# Side-chain swaps in a minibinder against a hemerythrin-like metal-binding protein from Desulfovibrionaceae

Target sequence: MEGKQTLWKQKYLLEIDEIDEQHKGFFDLCMKQALLCDRARKGEAISVRNIIKAIFALRNYAFYHFHTEEGLIVKYRYPGVYGHLRKHDLFLQKLMEFSEELEGYIAHQDTEASESFLDLADRISAYATTWWGEHIVEVDKQYAQHIRSCKGRPSGGECS

Starting binder: SERRERFIKDRETLERLVEIVENDGPSMSKAELMEIEKQVIFIEMHIFLQPDPYYTDEEQELIDDILDLADELQDYIESR

This is the structural model for those sequences.
């Protein structure tokens, strides 16, 4: 895959196909947003609106993914479900805080991609990239182990 | 619902802005166009920040119309 950049790493693999594909998709969105900001810094005509839409794509994808993952965790009766849901809520709360900062830039007629706007957009992609990488490795792997233990049981196990 | 009514109002707002631009666009100042762009951005932000992004069919139709109108306005503004 020469020339293709990605933020996804092999260590994020959970071996749950639907979840792994959604994780890869999210990191692709993080990269897309970061590249838009880089292009704007290099003088390309990248509108504030386009960068904001990329940020909202991250948020919408997180909702989509969390819905899939939480349904899976409930289906397999993962004992850590409430702690997991709380971590998802905290991520979404942080994105709302960033959204309030974005509104402030727009309300003061910052429709051009100023350096301070681009710095905020970069903070968002960096936060999302870091949080998701750590969440997958430190938290998601636990429910993935639980699901694997459920699938190794004879039919009629306690997990489903 | 309150969300549905807001989407209807937002679509009407963008429809009026498209009409304004079609009729008076060439005579509008940069500041006036920038104010239109801000309204576009805020209307789109309201959609994307909805707490529950699972829309009914009617809501999705309204959203699709809004996004199409927003693209039309943005295309015009960028052509200026």
């Amino acid at each position: 895959m020469e020339g293709k950049q990605t933020l996804w790493k092999q260590k994020y693999l959970l071996e749950i196909d639907e979840i792994d594909e959604q994780h890869k998709g999210f990191f692709d969105l993080c990269m897309k947003q970061a590249l838009l900001c880089d292009r704007a810094r290099k003088g390309e005509a990248i509108s504030v609106r386009n960068i904001i839409k990329a940020i909202f794509a991250l948020r919408n994808y997180a909702f989509y993914h969390f819905h899939t993952e939480e349904g899976l965790i409930v289906k397999y009766r993962y004992p850590g479900v409430y702690g997991h849901l709380r971590k998802h809520d905290l991520f979404l709360q942080k994105l709302m805080e960033f959204s309030e900062e974005l509104e402030g830039y727009i309300a003061h007629q910052d429709t051009e991609a100023s350096e301070s706007f681009l710095d905020l957009a970069d903070r968002i992609s960096a936060y999302a990239t870091t949080w998701w990488g750590e969440h997958i490795v430190e938290v998601d792997k636990q429910y993935a182990q639980h699901i694997r233990s459920c699938k190794g049981r004879p039919s009629g196990g306690e997990c489903s | 619902s309150e969300r549905r009514e807001r989407f209807i109002k937002d679509r009407e707002t963008l429809e009026r802005l498209v009409e304004i631009v079609e009729n008076d666009g060439p005579s509008m100042s940069k500041a006036e166009l920038m104010e239109i762009e801000k309204q576009v951005i805020f209307i789109e932000m309201h959609i994307f920040l909805q707490p529950d992004p699972y829309y009914t069919d009617e809501e999705q139709e309204l959203i699709d119309d809004i996004l199409d109108l927003a693209d039309e306005l943005q295309d015009y503004i960028e052509s200026r």

All structures and binding outcomes here were predicted by computer, and none was measured in the lab.

## Design 1: p.Phe48Met/p.Ala70Phe

Together, p.Phe48Met/p.Ala70Phe were predicted to be severely damaging, and the starting binder remained the template. The variant could not be placed reliably on the target. Phe48, in the binder's second helix, had rested against the target's Phe56, while Ala70, in the third, had grazed target Arg49. Either the lost ring or the added bulk could have been responsible.

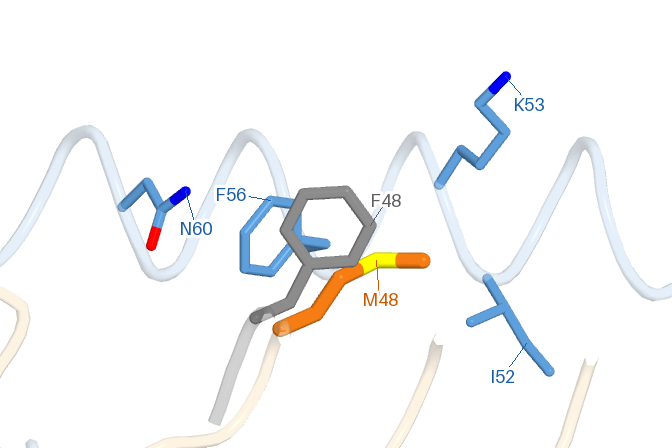
Close-up of p.Phe48Met near Ile52, Lys53, Phe56 and Asn60, with the old side chain gray, the new one orange and target residues blue. Dashes in these pictures mark polar contacts in a single prediction; the description keeps to bonds found in a majority of the models.

## Design 2: p.Lys38Arg/p.Glu44Pro/p.Asp71Glu

The swaps p.Lys38Arg/p.Glu44Pro/p.Asp71Glu were predicted to be highly damaging, leaving no trustworthy complex. In the template, Lys38 lay against the target's Ile106, Ala107 and Thr111, and both acids formed salt bridges to target Arg49. Proline removed a charge and probably disrupted the second helix, though its share of the harm was not isolated.

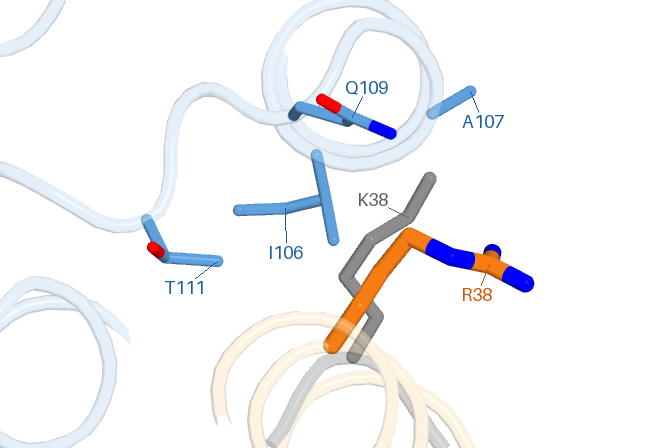
p.Lys38Arg laid onto the earlier design's pose, beside target Ile106, Ala107, Gln109 and Thr111.

## Design 3: p.Met45Ile

The prediction for p.Met45Ile was damaging. In the second helix, methionine had reached the target's Phe56 and Glu103. Isoleucine kept Glu103 and met Ile52, but lost Phe56, as did the binder's Leu49. A shorter, branched side chain may have fitted this space less well than flexible methionine.

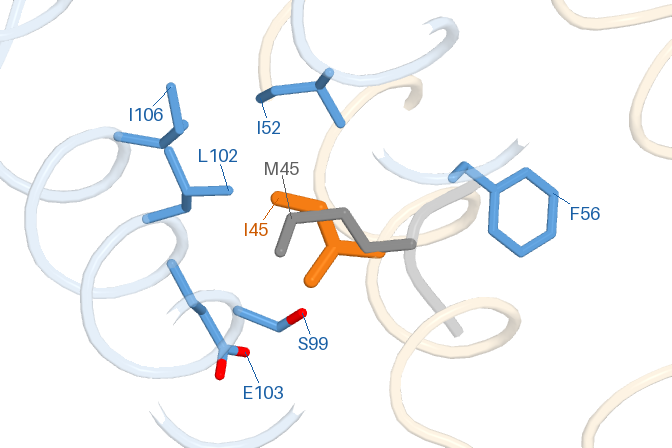
p.Met45Ile among target Ile52, Phe56, Leu102, Glu103 and Ile106.

## Design 4: p.Glu44Ala

On its own, p.Glu44Ala was predicted to be severely damaging. The binder's salt bridge from this position to target Arg49 was gone, and no dependable binding mode emerged. Because alanine suits helices well, the missing acidic side chain was a likelier cause than a broken fold.

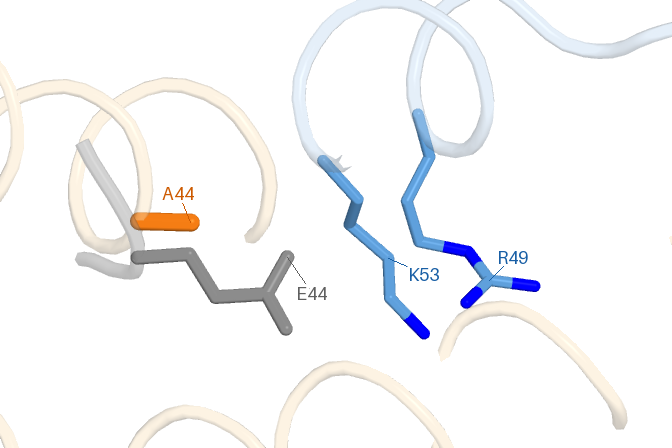
p.Glu44Ala beside target Arg49 and Lys53.

## Design 5: p.Glu44Arg/p.Gln74Met

Predictions rated p.Glu44Arg/p.Gln74Met as highly damaging, with the binder's placement left uncertain. Both original residues had contacted the target's Arg49, Gln74 from the third helix. Putting a positive charge where the salt bridge had been plausibly caused repulsion, although methionine may have contributed.

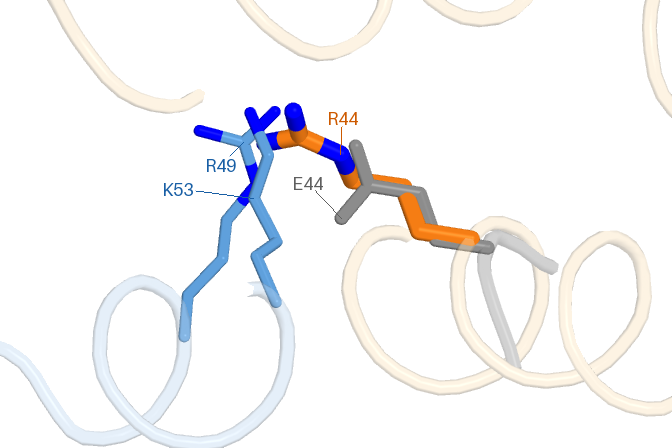
p.Glu44Arg laid onto the earlier design's pose, near target Arg49 and Lys53.

## Design 6: p.Ala70Gly

The swap p.Ala70Gly was predicted to be advantageous and gave a new template. Glycine, like alanine, only brushed the target's Arg49, but the binder's Val40 now reached that arginine. Removing a methyl group may have let it settle more closely between the helices.

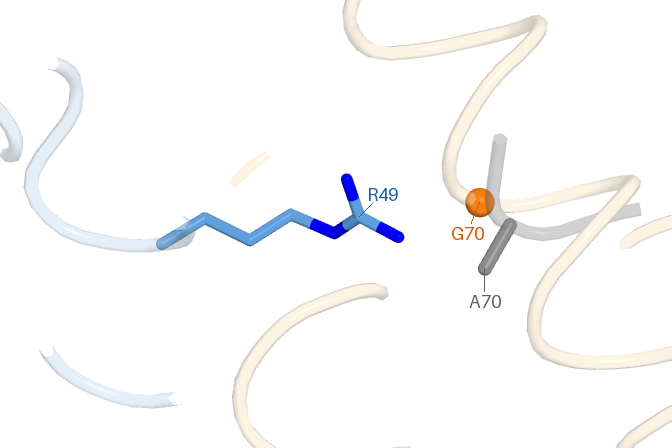
p.Ala70Gly next to target Arg49.

## Design 7: p.Glu2Lys/p.Phe42Leu

The pair p.Glu2Lys/p.Phe42Leu came out as advantageous in the prediction, and both swaps joined the template. Position 2, in the first helix, had no lasting target contact either way. In the second helix, Leu42 kept the target's Ile106 and Ala107 but gave up Glu103, and binder Val40 lost Arg49. These contacts did not explain the gain.

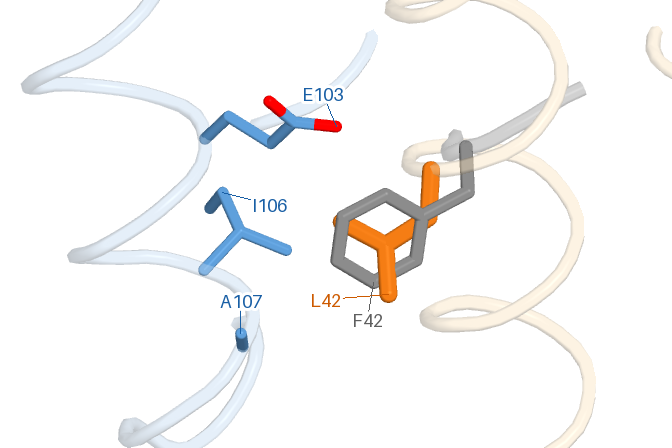
p.Phe42Leu facing target Glu103, Ile106 and Ala107.

## Design 8: p.Glu44Thr/p.Phe48Tyr/p.Leu67Met

Combining p.Glu44Thr/p.Phe48Tyr/p.Leu67Met was predicted to be damaging. Thr44 offered the target's Arg49 a hydrogen bond in place of a salt bridge. Tyr48 preserved the contact with target Phe56 and the backbone hydrogen bond to Arg59, while position 67, in the third helix, still only skimmed Arg49. The lost charge was the likeliest culprit, given design 4.

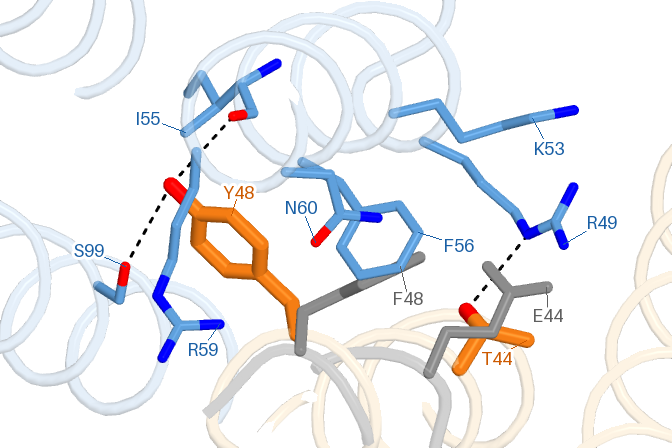
p.Phe48Tyr and p.Glu44Thr with target Arg49, Lys53, Phe56 and Arg59.

## Design 9: p.Phe48Glu/p.Leu49Phe

A damaging result was predicted for p.Phe48Glu/p.Leu49Phe. Glu48 stayed against the target's Phe56 and added a hydrogen bond to Asn60. In the adjoining loop, Leu49 had touched target Met96, Ser99, Glu100 and Glu103, whereas Phe49 met Phe56, Arg59 and Ser99. The new contacts brought no net benefit, and this design could not separate the swaps.

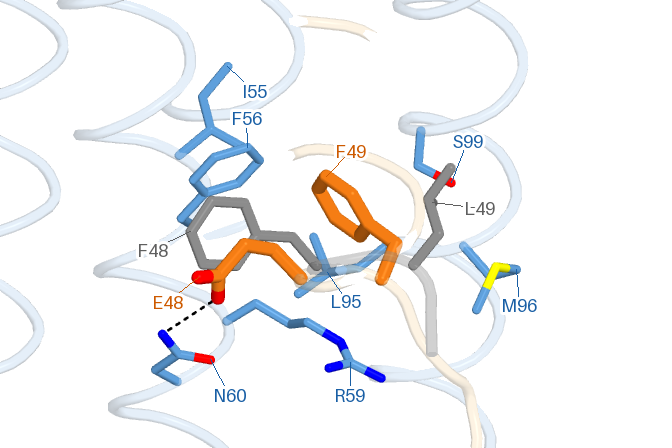
p.Leu49Phe and p.Phe48Glu near target Phe56, Arg59, Asn60 and Ser99.

## Design 10: p.Asp71Leu

By itself, p.Asp71Leu was predicted to be severely damaging. From the third helix, aspartate had formed salt bridges with the target's Arg49 and Lys53. Leucine made only glancing contact with Arg49, suggesting that this basic patch needed a countercharge.

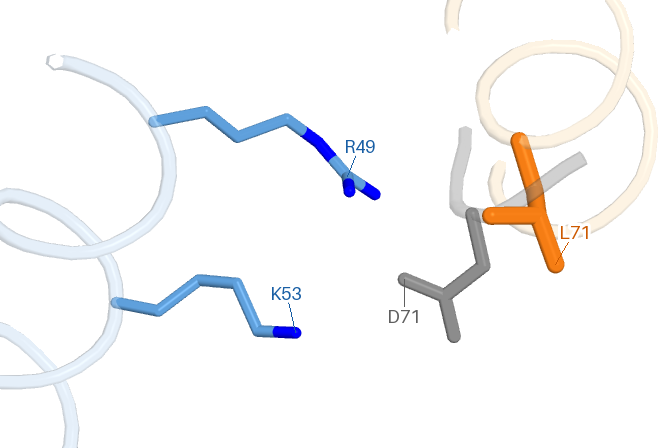
p.Asp71Leu opposite target Arg49 and Lys53.

## Design 11: p.Glu37Arg/p.Phe42Tyr/p.Ile63Leu

Counting from the starting sequence, p.Glu37Arg/p.Phe42Tyr/p.Ile63Leu were predicted to be damaging relative to the template, where position 42 was by now leucine. Arg37, in the second helix, still touched the target's Thr111 and hydrogen-bonded to its backbone, and Leu63, in the third, gained target Phe56. Tyr42, however, lost Ala107 and hardly reached Ile106. That looser fit may have outweighed the additions.

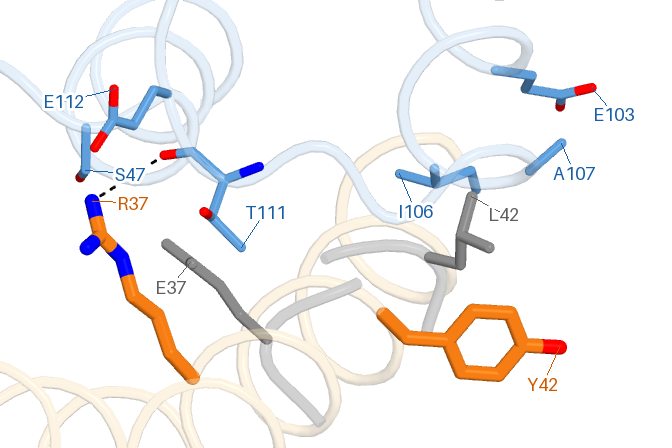
p.Glu37Arg and p.Leu42Tyr near target Ile106, Ala107 and Thr111.

## Design 12: p.Glu44Gln/p.Gly70Ser

The swaps p.Glu44Gln/p.Gly70Ser were predicted to be highly damaging. Gln44 scarcely met the target's Arg49, and Ser70 lost glycine's faint contact with it. Glutamine is nearly glutamate's shape but neutral, which again pointed to charge, although serine also restored bulk where removing it had helped.

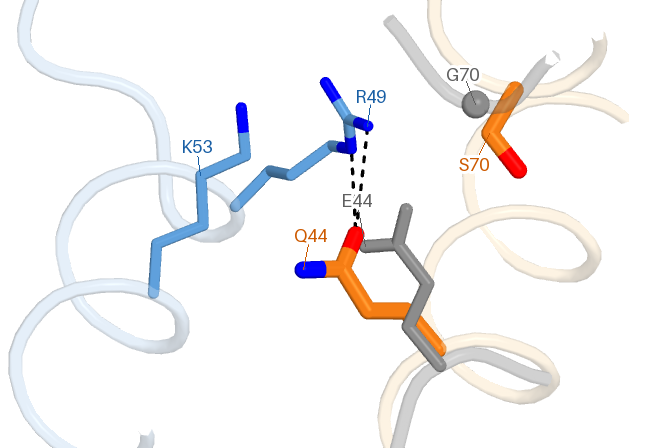
p.Glu44Gln and p.Gly70Ser beside target Arg49 and Lys53.

## Design 13: p.Met34Arg/p.Gln50His

For p.Met34Arg/p.Gln50His, the predicted effect was severely damaging. Arg34, in the second helix, turned a simple contact with the target's Asp110 into a salt bridge. In the loop, His50 met target Met96 but lost the backbone hydrogen bond to Arg59, and Pro51 replaced Pro53 against target Phe63. The loop apparently shifted, perhaps costing more than the salt bridge returned.

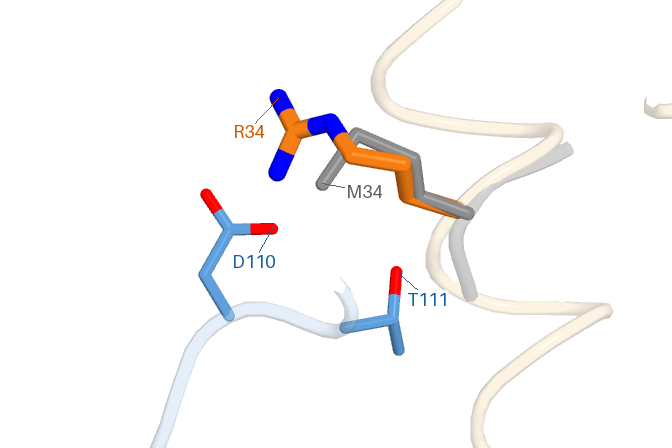
p.Met34Arg near target Asp110 and Thr111.

## Design 14: p.Met45Tyr

The single swap p.Met45Tyr was predicted to be highly damaging. Methionine had nestled among the target's Ile52, Phe56, Leu102 and Glu103. Tyrosine added Ile106 and a hydrogen bond to the Ser99 backbone but lost Phe56, while binder Leu49 left Met96 and Glu103. As with isoleucine, a less adaptable side chain seemed to disturb its neighbours.

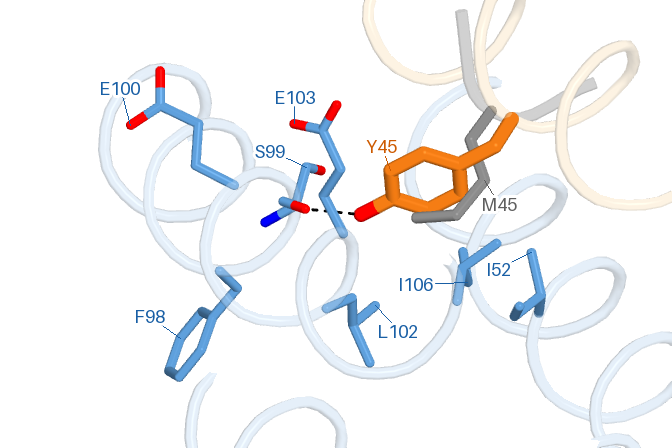
p.Met45Tyr among target Ile52, Ser99, Leu102, Glu103 and Ile106.

## Design 15: p.Lys38Ser

Shortening a side chain with p.Lys38Ser was predicted to be damaging. Lysine had stretched across the target's Ile106 and Thr111, whereas serine made only a hydrogen bond to the Ile106 backbone. Lysine's long reach probably supplied coverage that serine could not.

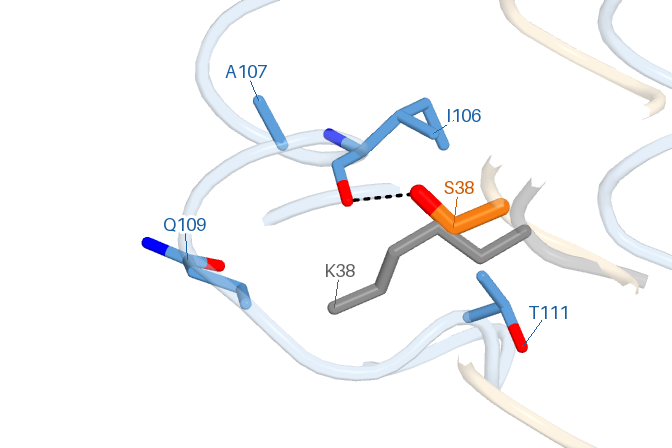
p.Lys38Ser beside target Ile106, Ala107, Gln109 and Thr111.

## Design 16: p.Glu37Phe

With p.Glu37Phe, the prediction was advantageous, and the swap entered the template. Glutamate had hydrogen-bonded to the target's Thr111, while phenylalanine lay against Arg49. Binder Phe48 also gained target Ile52, and Gln74 formed hydrogen bonds to Arg49 and Asn50. Aromatic rings pair well with arginine, so this one may have helped enclose it.

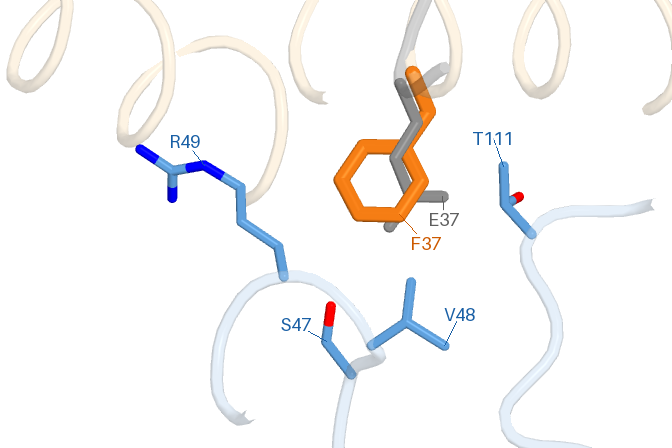
p.Glu37Phe with target Ser47, Val48, Arg49 and Thr111.

## Design 17: p.Ile8Glu/p.Leu49Phe/p.Tyr54Glu

The trio p.Ile8Glu/p.Leu49Phe/p.Tyr54Glu was predicted to be advantageous, and all were carried forward. Position 8, in the first helix, stayed clear of the target. Phe49 traded the target's Glu100 and Glu103 for Ile55, Phe56 and Arg59, keeping Met96 and Ser99. Loop residue Glu54 still touched target Phe63 but lost tyrosine's hydrogen bond to its backbone. Binder Tyr55 and Leu67 gained Phe56 and Lys53, respectively. The more hydrophobic setting of Phe49 was a plausible cause, though not an isolated one.

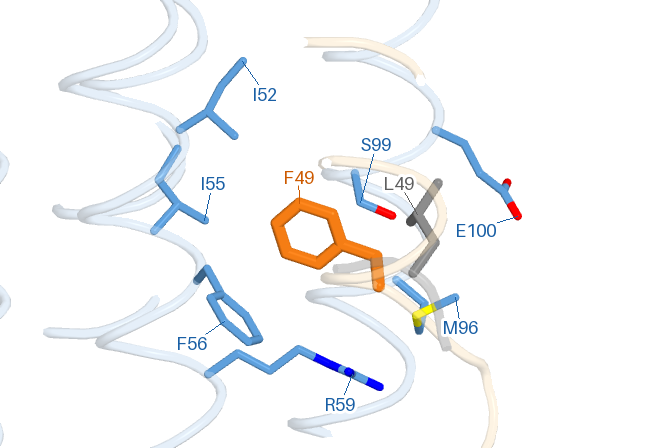
p.Leu49Phe among target Ile55, Phe56, Arg59, Met96 and Ser99.

## Design 18: p.Phe49Tyr

Adding a hydroxyl through p.Phe49Tyr was predicted to be damaging. The ring left the target's Ile55, Phe56 and Arg59 and formed hydrogen bonds to Glu103 and the Ser99 backbone. The new contacts of binder Tyr55 and Leu67 vanished too. The hydroxyl seemingly drew the ring toward polar partners and away from a better seat.

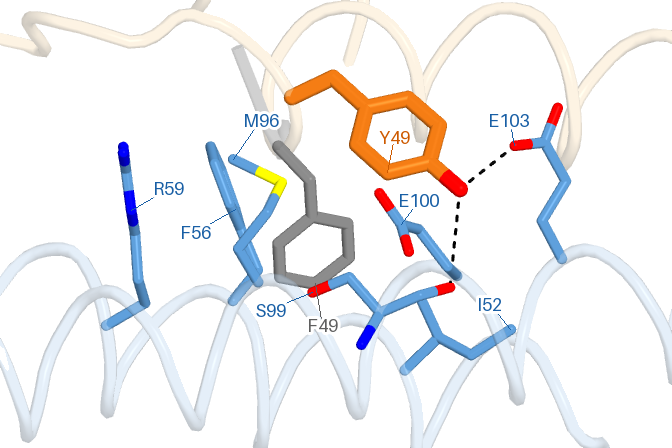
p.Phe49Tyr near target Phe56, Arg59, Met96, Ser99 and Glu103.

## Design 19: p.Phe48Glu

Alone, p.Phe48Glu was predicted to be severely damaging. Glutamate kept the target's Phe56 and the backbone hydrogen bond to Arg59 but lost Ile52 and Lys53, and binder Tyr55 and Leu67 again lost their contacts. A charged group appeared to be a poor substitute for a broad nonpolar ring, which may also explain design 9.

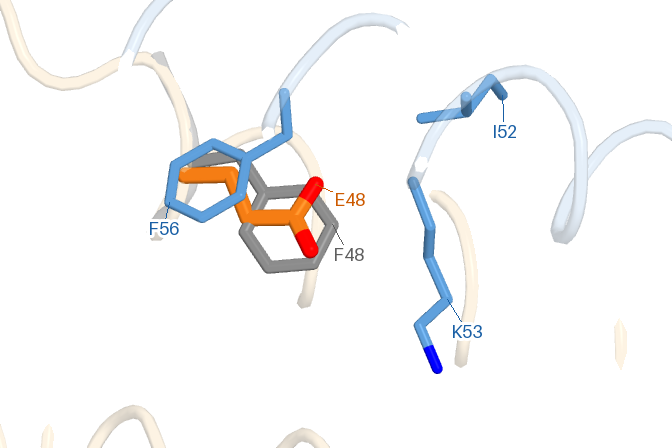
p.Phe48Glu beside target Ile52, Lys53 and Phe56.

## The resulting binder

Design 17 was the best overall, with a confidently modelled interface and far better predicted binding than the start. It carried p.Glu2Lys/p.Ile8Glu/p.Glu37Phe/p.Phe42Leu/p.Leu49Phe/p.Tyr54Glu/p.Ala70Gly.

Final binder: SKRRERFEKDRETLERLVEIVENDGPSMSKAELMEIFKQVILIEMHIFFQPDPEYTDEEQELIDDILDLGDELQDYIESR

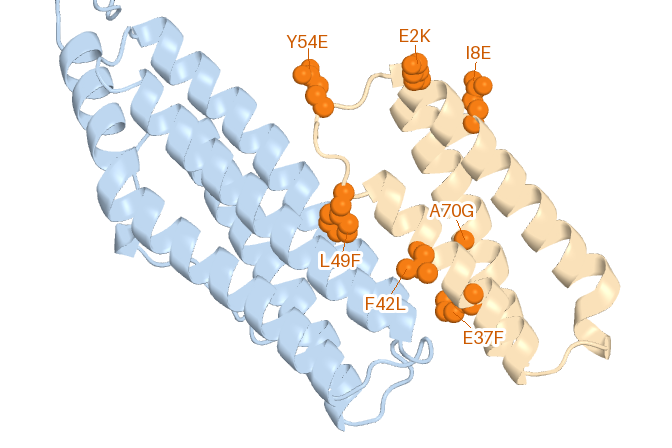
The whole final complex, with the target pale blue, the binder pale orange and side chains that differ from the start as orange spheres.

## What this target wants

The predictions favored acids at binder positions 44 and 71, with glutamate facing the target's Arg49 and aspartate bridging Arg49 and Lys53. Around that arginine they also favored an aromatic ring at 37 and glycine at 70.

Along the target's Ile52, Ile55, Phe56, Met96 and Leu102, they favored nonpolar side chains of the right shape: flexible methionine at 45 and phenylalanine at 48 and 49. The best design also had long Lys38 and compact Leu42 at the edge near target Ile106, and a loop whose backbone held target Arg59, though the evidence for Leu42 and the loop came from combined swaps.

The predictions argued against neutralizing either acid, placing isoleucine or tyrosine at 45, shortening 38 to serine, or adding charge at 48 or a hydroxyl at 49. New hydrogen bonds repeatedly failed to make up for a lost salt bridge or a poorer nonpolar fit.